# Designing a minibinder against a bacterial CBS domain protein

The target is a bacterial protein containing a CBS domain, and the sequence used may be just one domain of it. The binding site spans two helical stretches and a loop between them in the sequence, offering a mix of hydrophobic, polar and charged groups.

Target sequence: MTLVKHVLDVKGREVHVIHPSALVFDALQMMADNNVGSLVVMEGEKLVGIITERHYARQIALKGRTSSGTLVADIMSTRVACVRPDQTVEECMAIMTKRGVRHLPVLEGGGVVGLVSIGDMVNSVISDQQFVIEQLEHFIHGDR

Starting binder, 70 residues: DDDFDFFDFGDDEDDAIYLLLFLARALLRGDARRFRRAERRFRRIYGYASGYYRRLFRLLERRFAAFIAQ

Backbone model:
């Protein structure tokens, strides 16, 4: 049973952060520069939201706004689904499915300690099952 | 069971990453019916998916075949 903290040990704990008063243009630039699909929105040490490429597509492109004329706070999600380091990959996938979200900030002691994505969940499942396949190949070798 | 919220036939039905999530979740739960349904949907978009997503899909298929063989 793989935990969020184990996923973070493999992928790293870097979280890309932006202020709610920043422009959406700056958020897009940061996503592009860092090759990420989401940013955690922070006011000091406080998580106040999350902004994603999906927010841009729905809130800017379809509504005729501009990324240079809109603040992160104006389109960010303020009801952010989060997880703890001691939760399971299965729990994360259930939340992502039920909430329709692609990313979950990881909170510990009220602070953001990481971020996990759908890709991180899929890779975790593949890695766990790959070990089982390799064990079966070892034990079944020469068996019909 | 509220899978329809995530995979409504609107803007998410061709989303390769969510189909990979469904495959992984179905595999982890041993839910063969849901796995095969998501597998068929991914195969319809396979040629449009990135090389990385196609590799993840093939690995998930391999894992599922091994799981079913047990």
């Amino acid at each position: 049973m793989t935990l969020v903290k184990h996923v973070l040990d493999v992928k790293g704990r870097e979280v890309h952060v932006i202020h709610p008063s920043a422009l959406v243009f700056d958020a897009l630039q940061m996503m592009a520069d860092n090759n990420v699909g989401s940013l955690v929105v922070m006011e000091g040490e406080k998580l106040v939201g999350i902004i994603t490429e999906r927010h841009y597509a729905r809130q800017i492109a379809l509504k005729g706004r501009t990324s240079s004329g809109t603040l992160v706070a104006d389109i960010m999600s303020t009801r952010v689904a989060c997880v703890r380091p001691d939760q399971t990959v299965e729990e994360c996938m259930a939340i992502m499915t039920k909430r329709g979200v692609r990313h979950l900030p990881v909170l510990e002691g009220g602070g953001v300690v990481g971020l996990v994505s759908i890709g991180d969940m899929v890779n975790s499942v593949i890695s766990d099952q790959q070990f089982v396949i390799e064990q079966l190949e070892h034990f079944i070798h020469g068996d019909r | 069971d509220d899978d329809f919220d995530f995979f409504d036939f609107g803007d998410d039905e061709d989303d390769a990453i969510y189909l990979l999530l469904f495959l992984a979740r179905a595999l982890l739960r041993g839910d063969a019916r849901r796995f095969r349904r998501a597998e068929r949907r991914f195969r319809r978009i396979y040629g449009y998916a990135s090389g990385y997503y196609r590799r993840l899909f093939r690995l998930l298929e391999r894992r599922f075949a091994a799981f079913i063989a047990q």

All structures and binding outcomes here are computed, and none has been measured.

At the start, the binder's helix 1 lies across target E90, M93, A94 and T97, the loop at G100 and R102, and the helix carrying I118, V122 and V125. Binder helix 3 follows the target from V122 to L136, and the binder's N-terminal loop reaches target R54, R58 and G100. Each variant is made from the incumbent, the best design so far, and compared with it. Changes are always to the binder.

## 1. L28->M

If L28->M is made, binding to the target is likely to be comparable. Binder L28, in helix 1, rests against target E90. Methionine, longer and more flexible, keeps that contact and also reaches target M93 and V125. The pose shifts, bringing binder L21 against target M96 and binder L60 against target V122. The extra packing yields no predicted gain, so the starting design remains the incumbent.

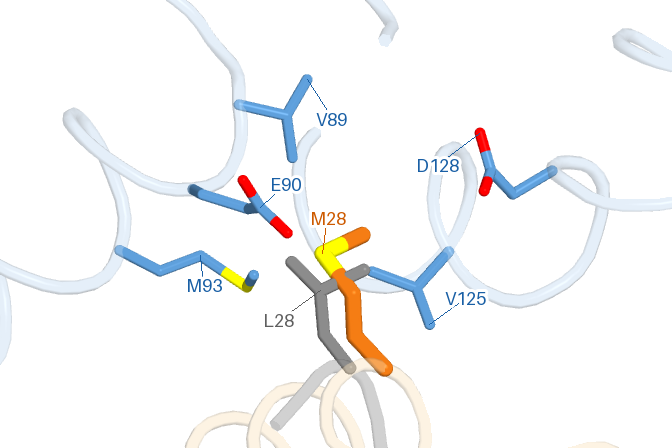
L28->M near target E90, M93 and V125, with the old side chain gray, the new one orange and target residues blue. Only one of the repeated predictions is pictured each time, with dashes for its possible hydrogen bonds; the text follows the consensus of the predictions, so the two can differ.

## 2. R63->W

R63->W is predicted to be far weaker than the incumbent. Binder R63, in helix 3, lies along target Q129, Q130 and I133. With tryptophan there, the complex cannot be placed with confidence. A rigid, uncharged ring may be a poor substitute for a flexible, charged side chain on this partly polar surface. R63 stays.

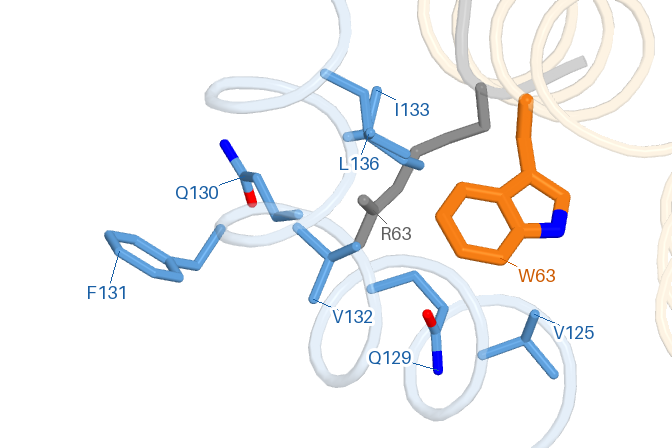
R63->W with target Q129, Q130, F131 and I133 among the residues drawn.

## 3. F6->D

Here F6->D keeps predicted binding steady. Binder F6, in the N-terminal loop, sits against target G100. Aspartate finds no lasting contact, and the pose moves. The phenyl ring apparently contributes little in this design, or the rearrangement makes up for its loss. The incumbent is unchanged.

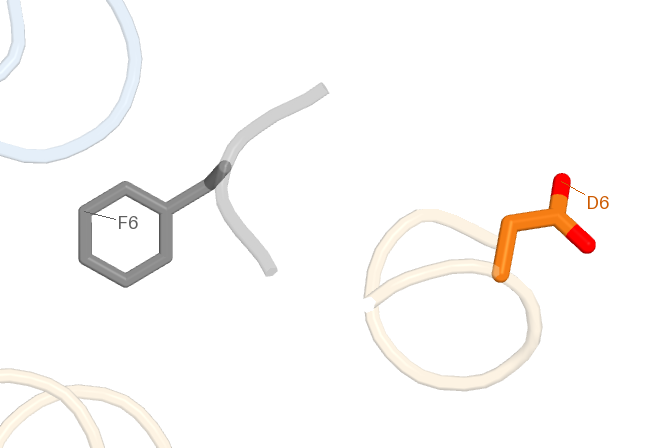
F6->D, with the old binder laid onto the new pose and no target residue close enough to draw.

## 4. R29->Q and R63->Y

With the incumbent as the baseline, R29->Q with R63->Y sharply lowers predicted affinity. Binder R29, in helix 1, forms a salt bridge with target E90, which neutral glutamine cannot do. Tyrosine again puts a ring where binder R63 meets target Q129, Q130 and I133. No reliable pose emerges, and the cost cannot be divided between the changes. Both arginines stay.

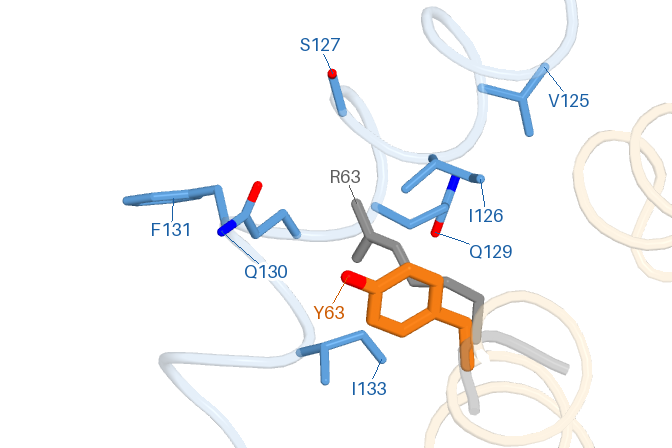
R63->Y beside target I126, Q129, Q130 and I133.

## 5. R63->Q

If R63->Q is tested, it is expected to come out behind the incumbent. Glutamine is polar and flexible, yet when it replaces the arginine lying on target Q129, Q130 and I133, the pose becomes uncertain. The predicted loss is smaller than with tryptophan, but it suggests that bulk is not the whole problem. Arginine's reach or charge, which none of the three replacements matches, probably matters. R63 is retained.

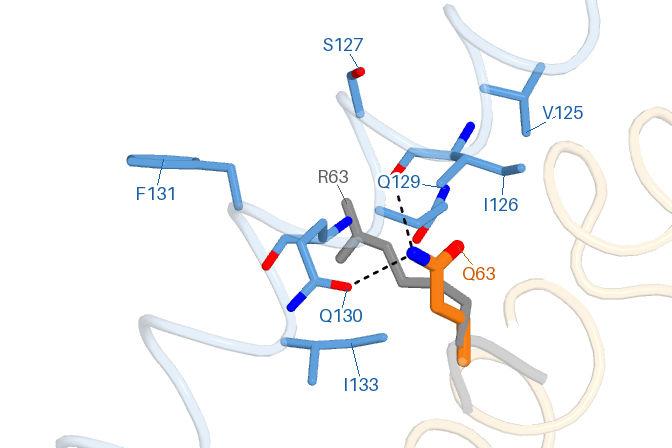
R63->Q beside target I126, Q129, Q130 and I133.

## 6. L28->K

If L28->K is made, binding is likely to be poorer. Binder L28 touches target E90, so lysine might seem a natural partner, but the variant has no dependable pose. Methionine at this position reaches hydrophobic target M93 and V125 and is tolerated. The likely reading is that the position is too enclosed by nonpolar groups to suit a charge. Leucine stays.

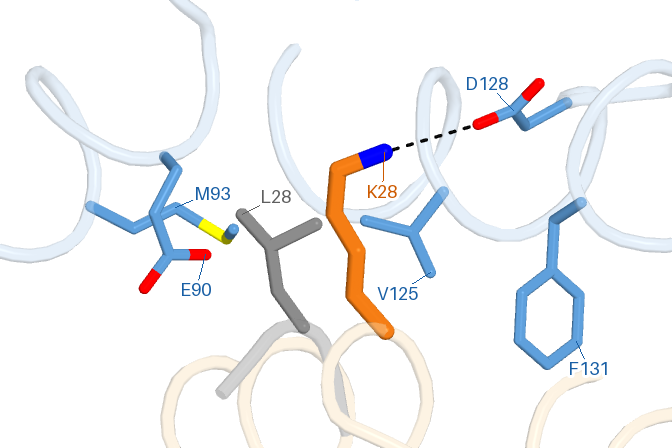
L28->K near target E90, M93 and V125.

## 7. Y52->R and A66->F

Against the incumbent, Y52->R with A66->F is predicted to be far weaker. Both positions are in helix 3, where binder Y52 hydrogen-bonds to target N123 and binder A66 sits against target I133. The variant's placement is too uncertain to show new contacts. Arginine may fail to reproduce the tyrosine's bond, or phenylalanine may crowd a space that suits alanine, but the pair leaves this unresolved. Neither change is kept.

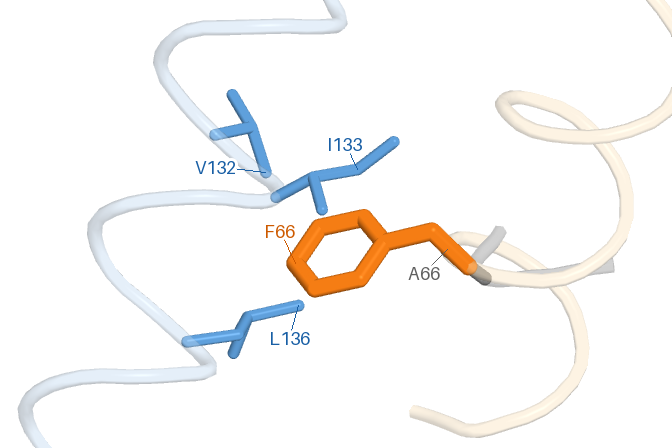
A66->F near target V132, I133 and L136, with the variant laid onto the earlier design's pose.

## 8. F7->Y and R25->Q

Here F7->Y with R25->Q greatly raises predicted binding. Binder F7, in the loop, has no stable contact, and tyrosine only grazes target R54. In helix 1, binder R25 lies on target M93 and A94 and hydrogen-bonds to T97. Glutamine gives up A94, keeps the M93 packing and the T97 bond, and adds a hydrogen bond to the M93 backbone as the pose shifts.

A shorter, neutral amide may fit more closely against this target helix. The contacts point toward Q25, although this variant does not separate the two changes. Both enter the new incumbent.

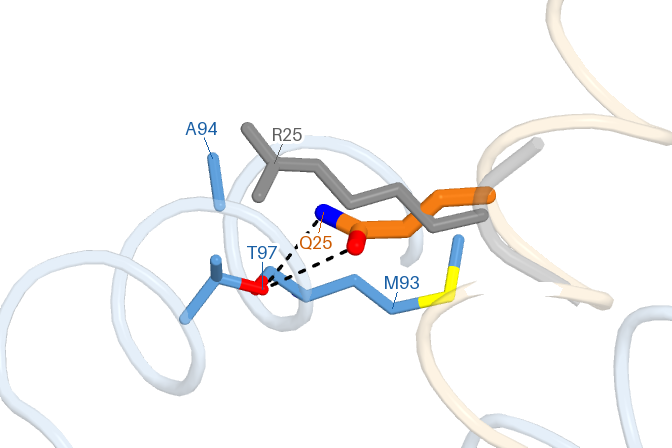
R25->Q against target M93, A94 and T97.

## 9. Y18->M and Q25->R

Relative to the incumbent, Y18->M with Q25->R lowers predicted affinity. Binder Y18, in helix 1, hydrogen-bonds to the backbone of target G100 and V101 and packs against G100, R102 and I118. Methionine has no hydroxyl and retains only the R102 contact. Arginine at binder position 25 touches target M93 and A94 but loses the hydrogen bonds to M93 and T97, and the pose shifts. Either loss of polar anchoring could explain the result. Y18 and Q25 stay.

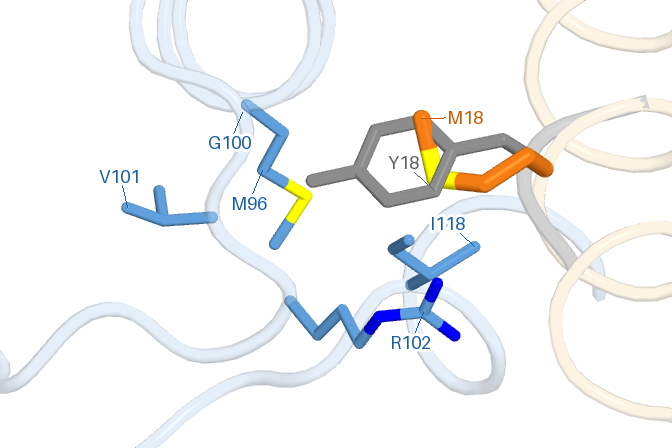
Y18->M beside target M96, G100, V101, R102 and I118.

## 10. L60->V

If L60->V is tested, it should fall behind the incumbent in predicted binding. Binder L60, in helix 3, packs against target I126, and valine does too, in a shifted pose. The contacts alone do not explain the drop. Valine is shorter and less favorable in helices, so looser packing or a less stable helix is plausible. Leucine is retained.

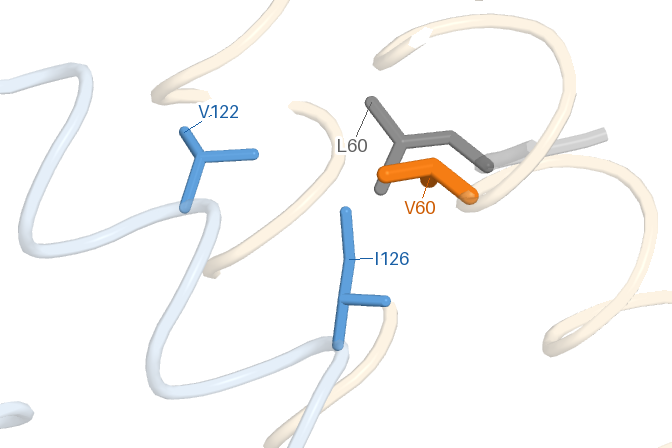
L60->V near target V122 and I126.

## 11. F6->D and L56->Q

If F6->D and L56->Q are made together, binding is likely to be better. In this incumbent, binder F6 rests on target R58, whereas aspartate only brushes target H55, S77, G100 and V101. In helix 3, binder L56 packs against target V122, and glutamine trades that contact for a hydrogen bond to target N123.

Pairing two amides is a plausible source of the gain, especially as F6->D alone makes no predicted difference in variant 3. That comparison uses an earlier incumbent, however, so the credit remains uncertain. Both changes are carried forward.

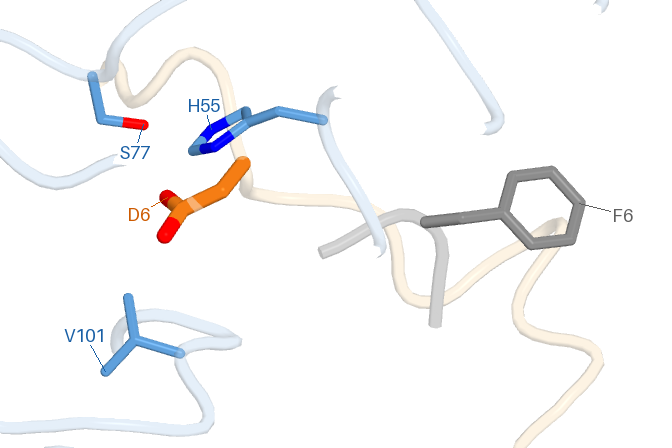
F6->D near target H55, S77 and V101, with the old binder laid onto the new pose.

## 12. D8->W

D8->W and the incumbent are predicted to be about equivalent. Binder D8, in the loop, makes only glancing contact with target R54 and R58. Tryptophan settles against target R99 and G100 instead. Meanwhile binder D6 gains packing and a salt bridge with target R54, plus a hydrogen bond to the H55 backbone. The loop seems able to exchange one set of partners for another with little net effect. D8 stays.

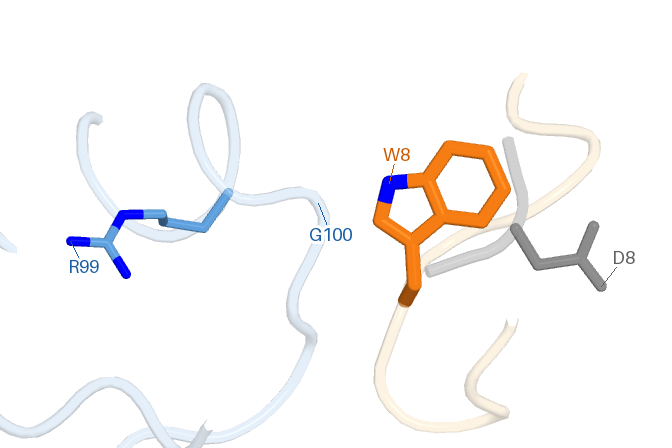
D8->W beside target R99 and G100, with the old binder laid onto the new pose.

## 13. Q25->R and E39->Q

Here Q25->R with E39->Q lowers predicted binding by a wide margin. Binder Q25 packs against target M93 and hydrogen-bonds to T97, while arginine touches M93 and A94 without that bond. Binder position 39, in helix 2, has no persistent target contact as either residue. The pose shifts, and binder F9 loses its contact with target G100.

Both variants that restore R25 lose the T97 bond and fare worse, which strengthens the case for glutamine. E39->Q could still act indirectly, through the binder's fold or charge. The incumbent stands.

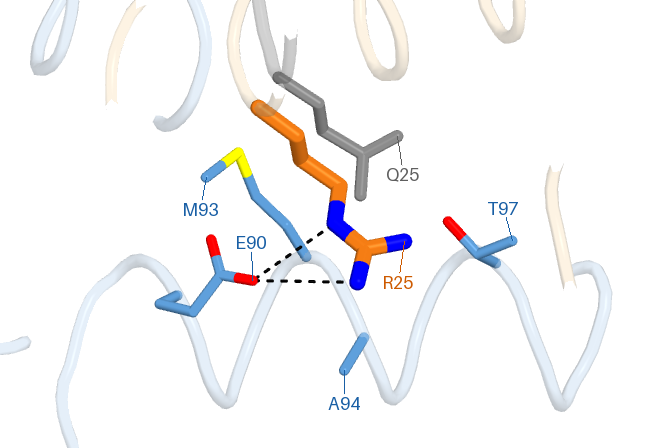
Q25->R near target E90, M93, A94 and T97.

## 14. L20->Y

Measured against the incumbent's prediction, L20->Y greatly lowers computed affinity. Binder L20, in helix 1, only just reaches target V122, and with tyrosine no trustworthy pose is found. So light a contact hardly accounts for the loss. The larger, more polar ring may crowd the interface or disturb the binder's own core. L20 stays.

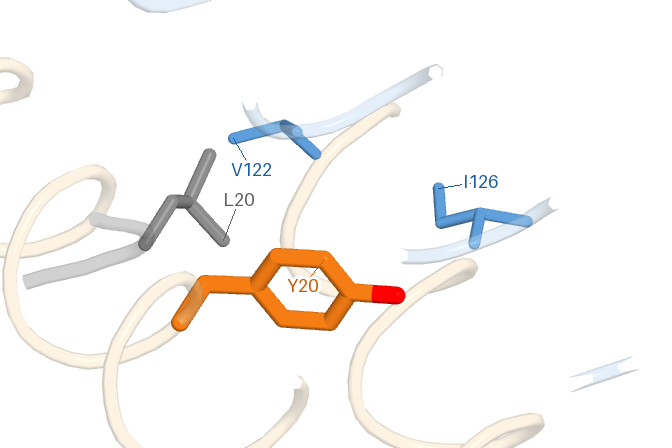
L20->Y near target V122 and I126.

## 15. I17->E

If I17->E is tested, it is expected to come out ahead of the incumbent. Binder I17, in helix 1, packs against target I118. Glutamate preserves that contact and adds a salt bridge to target R102, while binder Q56 gains packing against target V122. The position borders both a hydrophobic residue and a positive one, and glutamate probably serves both through its methylene groups and carboxylate. This variant becomes the incumbent.

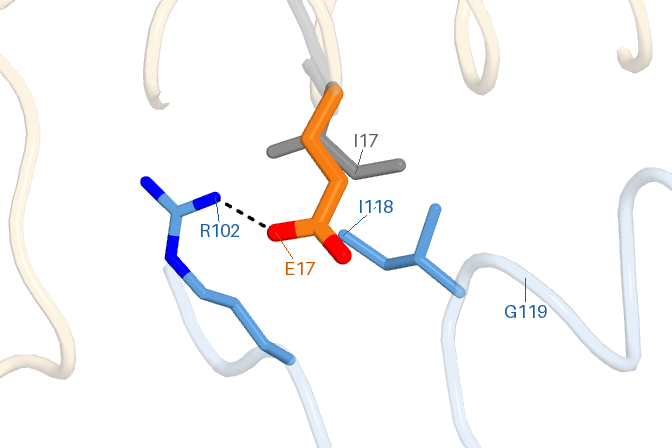
I17->E beside target R102, I118 and G119.

## 16. F4->K and Y7->R

If F4->K and Y7->R are made, binding is likely to be comparable. Both lie in the binder's loop, where F4 has no settled contact and Y7 skims target R54 and G100. K4 hydrogen-bonds to the backbone of target D74 and forms backbone-to-backbone bonds with T78 and R79. Binder R7 bonds to the target K98 backbone and rests on G100.

The pose shifts, and binder D6 picks up contacts with target R79, V80 and A81. None of this improves the prediction, perhaps because ordering a flexible loop costs as much as the contacts return. Neither change is kept.

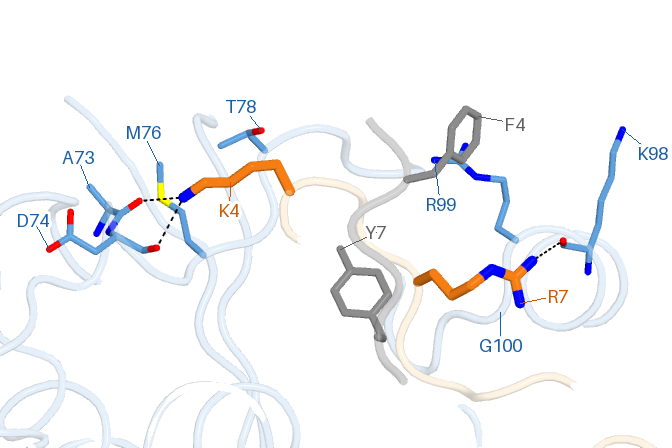
F4->K and Y7->R near target D74, T78, K98 and G100, with the old binder laid onto the new pose.

## The overall best design

Variant 15 is the overall best, carrying F6->D, F7->Y, I17->E, R25->Q and L56->Q. It is predicted to bind far better than the starting design, and its modelled interface is confident.

Final sequence: DDDFDDYDFGDDEDDAEYLLLFLAQALLRGDARRFRRAERRFRRIYGYASGYYRRQFRLLERRFAAFIAQ

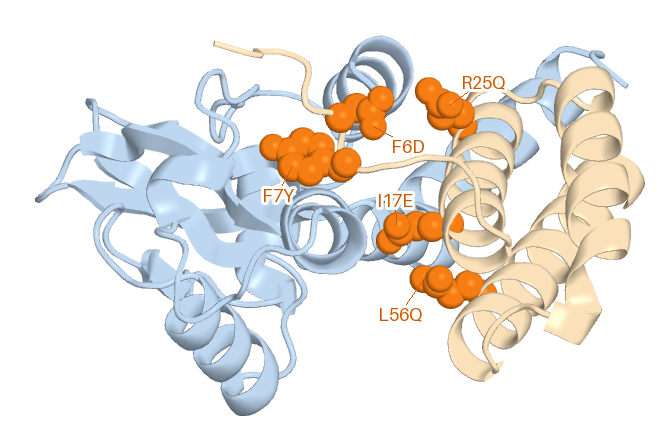
The whole final complex, with the target pale blue, the binder pale orange and side chains that differ from the start as orange spheres.

## What this target wants from a binder

The predictions favor a hydrophobic center bordered by well-placed polar groups. In helix 1, binder L21 covers target M93 and I118, and A24 sits against V122 and V125, though neither is varied here. Binder position 28 suits leucine or methionine. Around these, the models favor glutamate at binder position 17 for target R102 and glutamine at 25 for target T97. Binder Y18 bonds to the backbone of target M96 and V101, and binder R29 pairs with target E90. Both are worth keeping, although each is replaced only alongside another change.

In helix 3, binder L59 and L60 cover target I126, while Y52 and Q56 hydrogen-bond to target N123. Arginine is the preferred residue at binder position 63, where it ends up bonding to the backbone of target I126 and D128.

The predictions argue against tyrosine at binder position 20, lysine at 28, valine at 60, aromatics or glutamine at 63, and the pairing of R52 with F66. The N-terminal loop is more forgiving: binder D8 forms a salt bridge with target R58 in the final model, but adding loop contacts does not in itself improve predicted binding.